Variants of a minibinder against a Bacillales FeS cluster biogenesis domain-containing protein

The binder covers one face of a helix near the N terminus of the target, an FeS cluster biogenesis domain-containing protein from Bacillales, along with neighbouring loop and strand residues. It is an 85-residue minibinder that meets this surface mainly through its β-strands. Every structure and every effect on binding described here is predicted by computation, not measured.

Target sequence: MIITPYAAARLSWMIADEPDADKLGIRLIMTTTGCGSYTYSIAITEKDESDRELDVRGIRLFYKHTEEDQLAGILIDCDAATNRFSISHSLPLQTDCPHIN

Starting binder sequence: GIKRKALSMVLKGGDDVYAFMKRVGNILKMMVFLVTEGSMLSRAVTLKVPPEEDVVRLSKELTKRIAREAFGVELKNKPKVEEEQ

A model of the two together, with the target as the first chain:
Amino acid sequence: MIITPYAAARLSWMIADEPDADKLGIRLIMTTTGCGSYTYSIAITEKDESDRELDVRGIRLFYKHTEEDQLAGILIDCDAATNRFSISHSLPLQTDCPHIN
Amino acid sequence: GIKRKALSMVLKGGDDVYAFMKRVGNILKMMVFLVTEGSMLSRAVTLKVPPEEDVVRLSKELTKRIAREAFGVELKNKPKVEEEQ
Repeated sequence: MIITPYAAARLSWMIADEPDADKLGIRLIMTTTGCGSYTYSIAITEKDESDRELDVRGIRLFYKHTEEDQLAGILIDCDAATNRFSISHSLPLQTDCPHIN
Repeated sequence: GIKRKALSMVLKGGDDVYAFMKRVGNILKMMVFLVTEGSMLSRAVTLKVPPEEDVVRLSKELTKRIAREAFGVELKNKPKVEEEQ
């Protein structure tokens, strides 16, 4: 998993503005929109009891053990002109939905 | 348009210094980050500013000072400031 420098700095700034910042990190939430598509979103949240934790460029990432393989191909970027985060995966993901091309 | 203010700078050796600030009433909140390949250092500053204060100029000056004093880094390039709009 990669977080680009500006994205990491911006996430840290967002977390630091929260009153309980020392308990916070990020979680990636994968949402399927039906068959054939995935979206990721970033949540700023506390660690759950069952979460594992990884440090990526100073950002605390919380994840479940079952997600570990998917994290390796994730890129979190932030467009400095729009300040919009983008989350992409470098490899195609397999899904239990009908075939998607 | 875009309503945020940020300072970002590229340091020698690929490390990046980024500064973010916002004004809440007469309070300027600012953080300066040094992002490395494996970690991040940060320094937070909160201070009262008068209504007439040029917070962009102040933020640039504070970023250079914090980079030197807190991170031990001399900024070689002029700070890139992302302004509102």

Each mutant is made from, and compared with, the best design so far, called the template. All edits are in the binder.

The first mutant carries D16P, at a strand 2 aspartate that rests against target P5. Predicted affinity is higher, and the mutant becomes the template. The proline touches the same residue, so the gain may come from setting a nonpolar ring, instead of a charged group, against the ring of target P5.

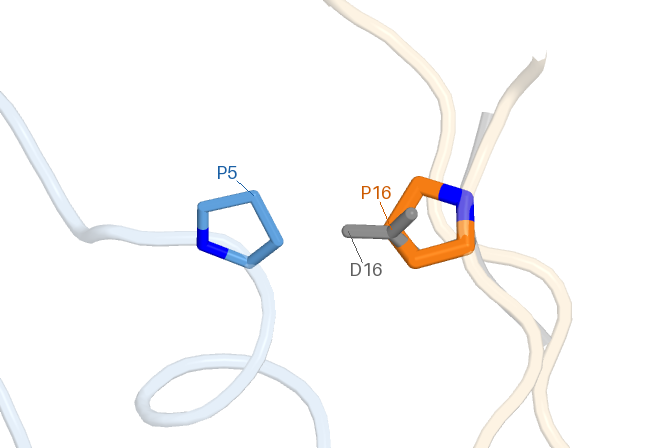
D16P beside target P5, with the old side chain in gray, the new one in orange and the target in blue. These views use one predicted model apiece and draw its polar contacts as dashes; a bond that most other predictions lack is treated as absent in the text.

S8E replaces a strand 1 serine that only grazes target Y6. Predicted affinity is about the same, and the template stays. The glutamate finds no stable partner on the target, which suggests that this position contributes little here.

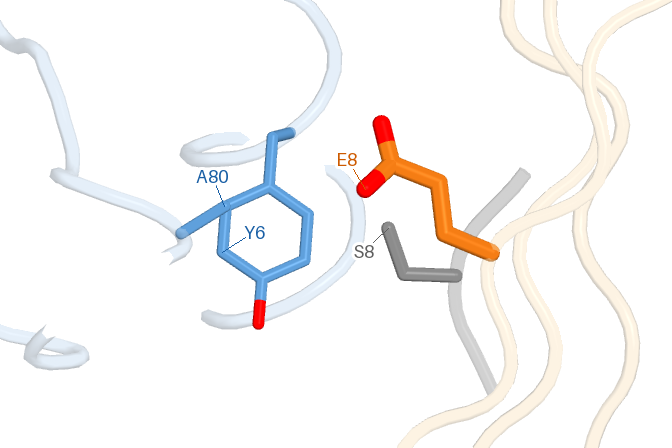
S8E with target Y6 and A80.

In strand 5, E82Y changes a glutamate that, in the current template, makes marginal contact with target A80. This mutant has higher predicted affinity, and the edit is kept. The tyrosine lies against target A80 and A81, small nonpolar loop residues that probably suit a ring better than a carboxylate. Elsewhere, binder S8 gains a hydrogen bond to target Y6 and binder V10 settles against it, while binder R4 loses a salt bridge to target D17.

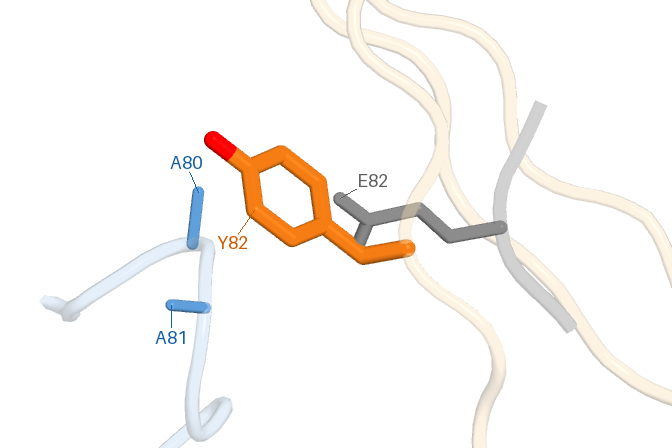
E82Y with target A80 and A81.

F20V alters a strand 2 phenylalanine that contacts Y6, A9, R10 and W13 along the target helix. Predicted affinity is far lower, and the edit is dropped. The mutant cannot be placed on the target with confidence. Valine is probably too short to span successive helical turns as the aromatic ring does.

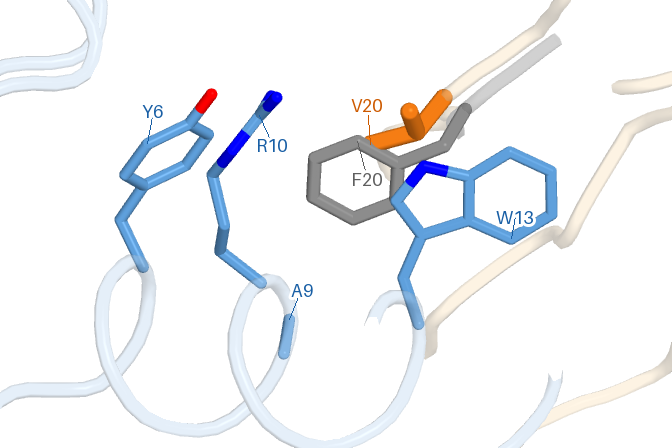
F20V laid onto the template's pose, with target Y6, A9, R10 and W13.

The next mutant combines V35Y, T36D and E37D. Binder V35, in strand 3, sits against target P5 and R57; in the following loop, T36 brushes target R57 and E37 makes a backbone hydrogen bond with it. The combination gives much lower predicted affinity and is not kept. The tyrosine retains only target P5, and neither aspartate holds a contact. Binder M40 also loses target S12, although binder K22 gains packing against target D17. The bulky ring may push the loop away from target R57, but the three edits cannot be separated.

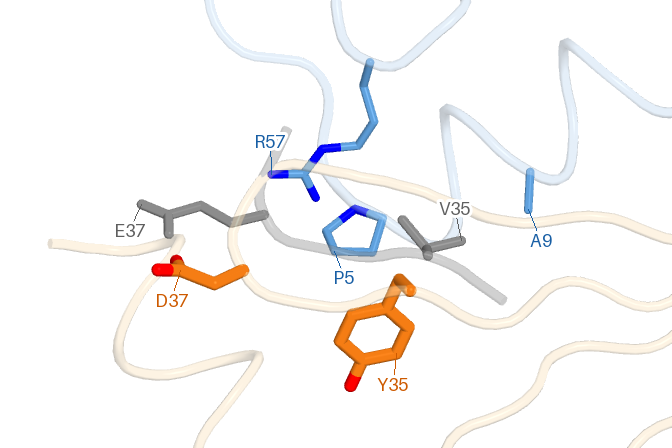
V35Y and E37D with target P5, A9 and R57.

Y18M replaces the strand 2 tyrosine that covers target P5, Y6 and A9. Predicted affinity is lower, so the tyrosine stays. Methionine reaches the same residues, but the binder shifts: its S8 and V10 leave target Y6, and its F33 leaves target W13. New contacts join binder M31, S39 and Y82 to target S12, R57 and Y6, respectively. A flat, rigid ring may seat the sheet on the helix better than a flexible chain does.

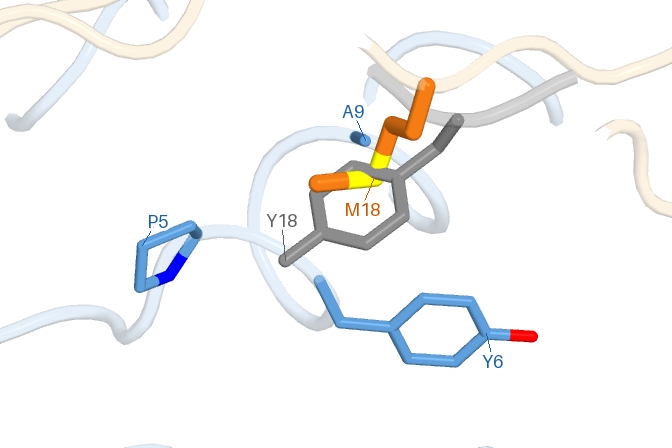
Y18M with target P5, Y6 and A9.

Y18E, K29T and F33D together change that same tyrosine and two strand 3 residues: K29, which skims target W13, and F33, which lies on target A9, S12 and W13. Predicted affinity falls far below that of the template, which is retained. No reliable bound arrangement emerges. Putting carboxylates in place of two aromatic rings, against a largely nonpolar helix face, is the likely cause, though no single edit can be blamed.

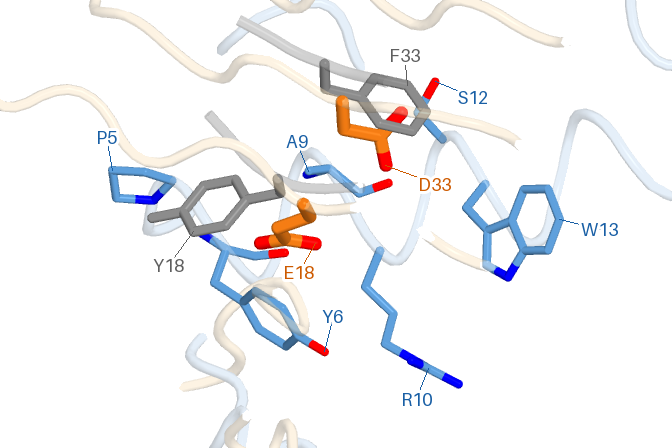
Y18E and F33D laid onto the template's pose, with target P5, Y6, A9, R10, S12 and W13.

Another mutant joins K5M, L11A and G38N. Binder K5 and L11, in strand 1, have no consistent contact with the target, and the loop glycine just reaches target R57. Predicted affinity is higher, and all three edits pass into the template. Binder M5 and A11 remain out of contact, while N38 lightly touches target D55, R57 and G58. Binder M40 gains target I59, and binder S8 and V10 lose their contacts with target Y6. Better seating around the loop may contribute, but the contacts do not show which edit is responsible.

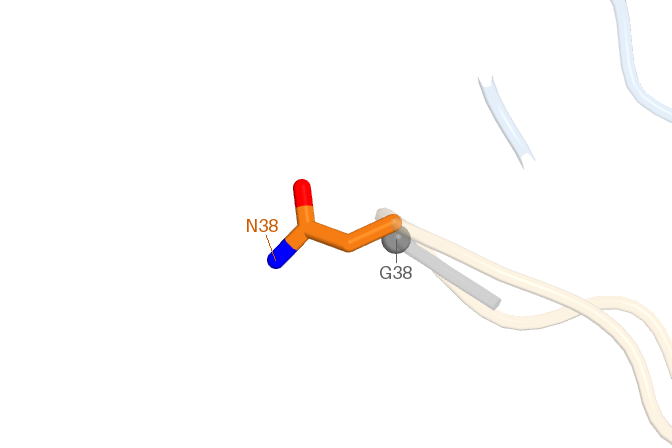
G38N, with no target residue close enough to be drawn.

V35M, made alone, changes the valine that sits against target P5 and R57. The result is a far lower predicted affinity, and the valine stays. There is no dependable model of this complex. Since methionine is also nonpolar, the likely problem is shape, with a long side chain fitting poorly where a short, branched one sits.

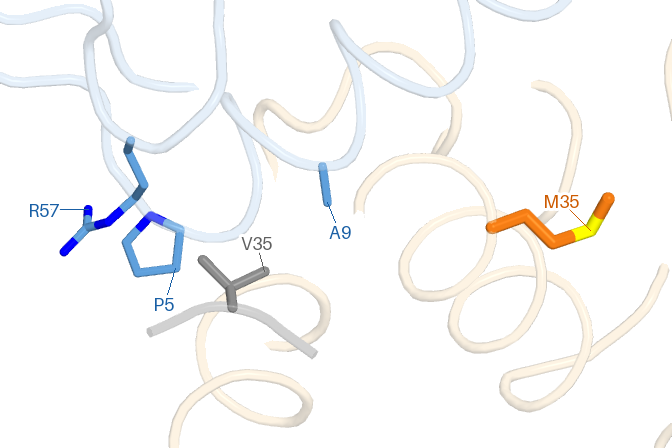
V35M laid onto the template's pose, with target P5, A9 and R57.

Y82L exchanges the tyrosine lying on target A80 and A81. Predicted affinity is essentially unchanged, and the template keeps tyrosine. Leucine contacts target Y6 and A80. Binder E83 takes over from binder E84 in a salt bridge with target R10 and also forms a hydrogen bond with target N83. The position appears to need nonpolar bulk more than an aromatic ring as such.

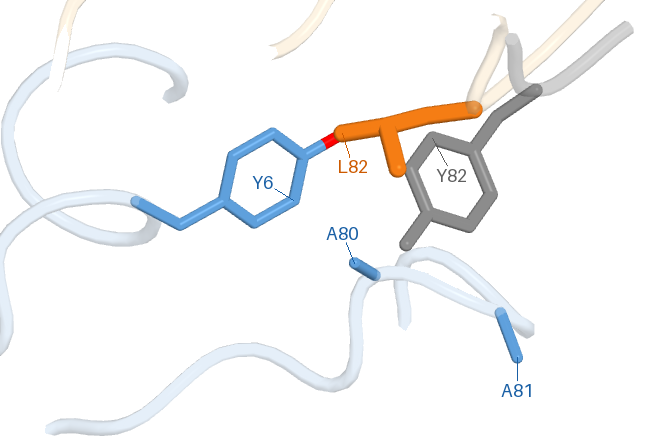
Y82L with target Y6, A80 and A81.

A6I, K22Y and E37Q come next as a group. Binder A6 grazes target Y6 and R10, binder K22 lies along target W13 and forms a salt bridge with target D17, and binder E37 has its backbone hydrogen bond with target R57. Predicted affinity is lower, and none is carried forward. The isoleucine adds only faint contacts with target A80 and N83, and the glutamine preserves the backbone bond. The tyrosine keeps target W13 but cannot form the salt bridge, a plausible cause that this mutant does not isolate.

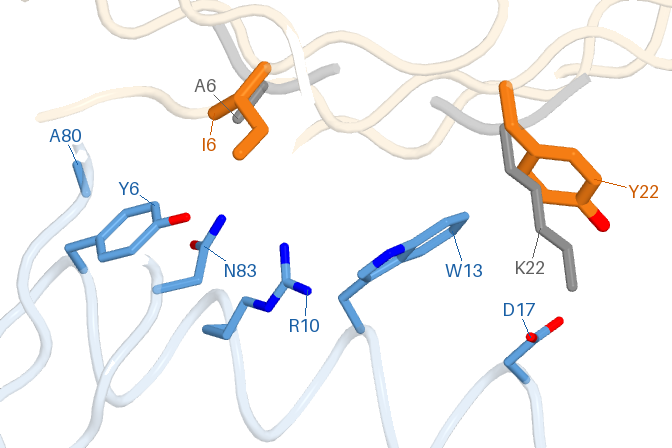
K22Y and A6I with target Y6, R10, W13, D17, A80 and N83.

M5K, A6Y and M40I change a methionine with no stable target contact, the alanine near target Y6 and R10, and a strand 4 methionine nestled against target A8, S12 and I59. This mutant's predicted affinity is far lower, and it is set aside. The new tyrosine contacts target Y6, A80 and N83, with hydrogen bonds to N83 and the backbone of A80. The lysine stays out of contact, and the isoleucine meets target A9 and G58 in place of the methionine's partners. Losing the reach of binder M40 may outweigh the added bonds, although the other edits could also carry a cost.

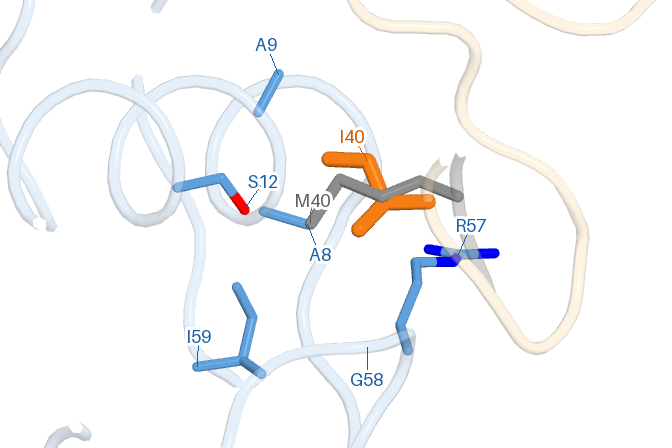
M40I with target A8, A9, S12, R57, G58 and I59.

M31R replaces a strand 3 methionine that touches target W13 and A16. Predicted affinity holds about level, and the template is unchanged. Arginine loses target A16 but keeps W13, probably because its long side chain can also lie along the indole ring.

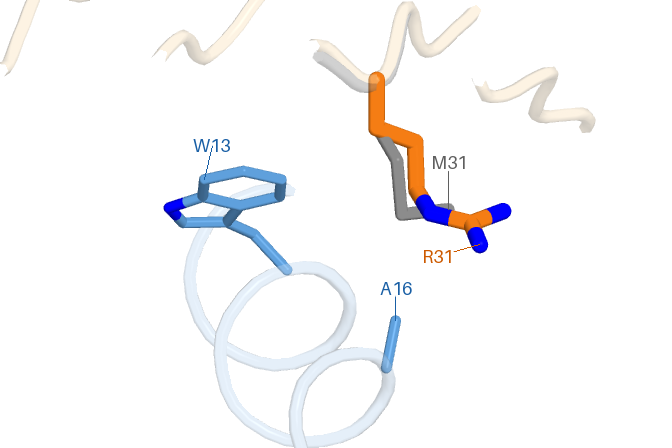
M31R with target W13 and A16.

V35E puts a charge in place of the valine next to target P5 and R57. Lower predicted affinity follows, and the edit is not kept. Glutamate still touches target P5 and forms a salt bridge with target R57, and binder K22 gains packing against target D17. However, binder P16 loses target P5, and binder M40 loses target S12 and I59. A longer side chain again seems to fit poorly here, with the charge pair perhaps offsetting part of the cost.

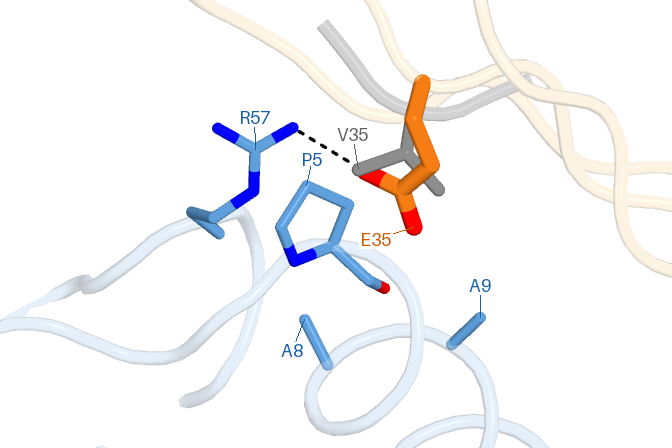
V35E with target P5, A8, A9 and R57.

M21R, M30Y and T36I alter two strand methionines at the fringe of target W13 and a loop threonine that has a backbone hydrogen bond with target R57. Predicted affinity is much lower, and the template stands. The binder's position becomes uncertain, so contacts do not explain the result. A disturbance of its own sheet or loop is one possibility.

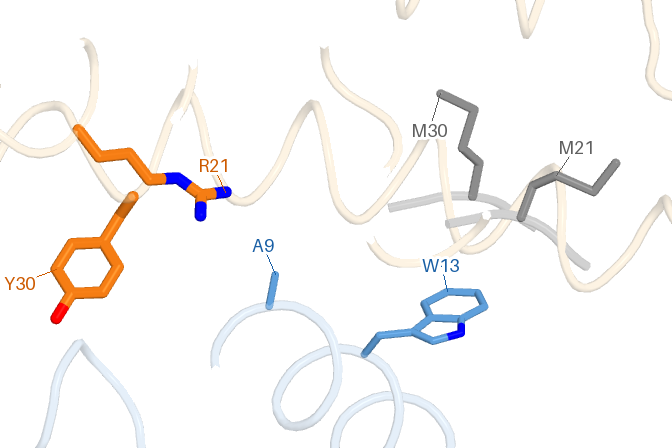
M30Y and M21R laid onto the template's pose, with target A9 and W13.

S39N changes a loop serine in light contact with target R57 and G58. Predicted affinity is little changed, and the serine stays. Asparagine makes the same faint contacts, consistent with a peripheral site that accepts either small polar residue.

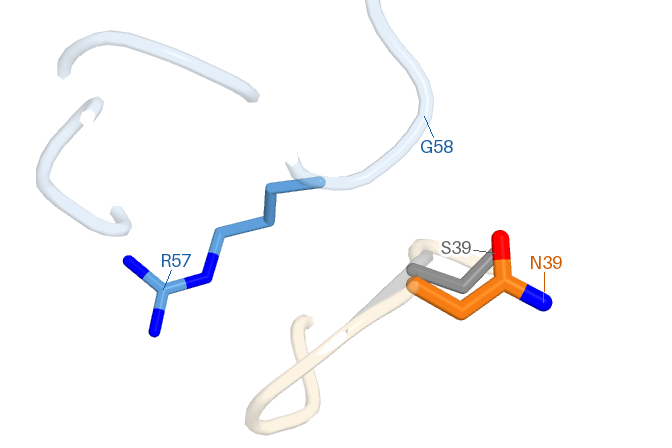
S39N with target R57 and G58.

The best design overall carries K5M, L11A, D16P, G38N and E82Y. Its predicted affinity is far higher than that of the starting binder, and its interface is modelled with confidence.

Final binder sequence: GIKRMALSMVAKGGDPVYAFMKRVGNILKMMVFLVTENSMLSRAVTLKVPPEEDVVRLSKELTKRIAREAFGVELKNKPKVYEEQ

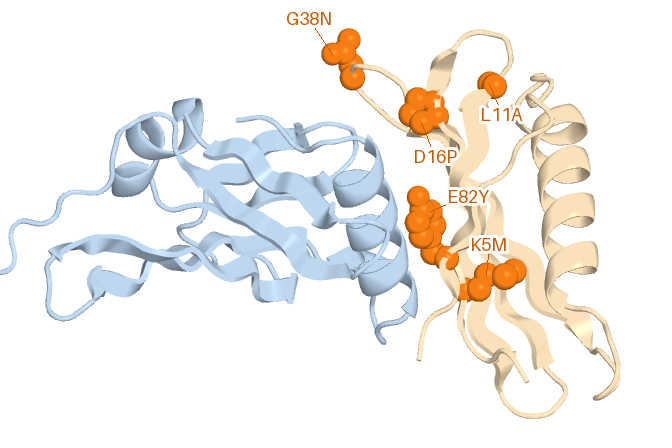
The whole final complex, with the target in pale blue, the binder in pale orange and side chains that differ from the start as orange spheres.

The predictions favor a binder that lays aromatic side chains along the target helix from P5 to W13, as binder Y18, F20 and F33 do. Single edits support this for Y18 and F20, whereas F33 is changed only in combination. Around this core, they favor proline at binder position 16 against target P5, a compact valine at 35 against target P5 and R57, and tyrosine or leucine at 82 by target A80.

Evidence from combined edits also points to keeping a methionine at binder position 40 that reaches target I59, a lysine at 22 paired with target D17, and the backbone hydrogen bonds from 36 and 37 to target R57. Binder positions 8, 31 and 39 tolerate the edits tried. The predictions disfavor shrinking the aromatic residues or making them acidic, and lengthening the side chain at 35, even when that adds a salt bridge.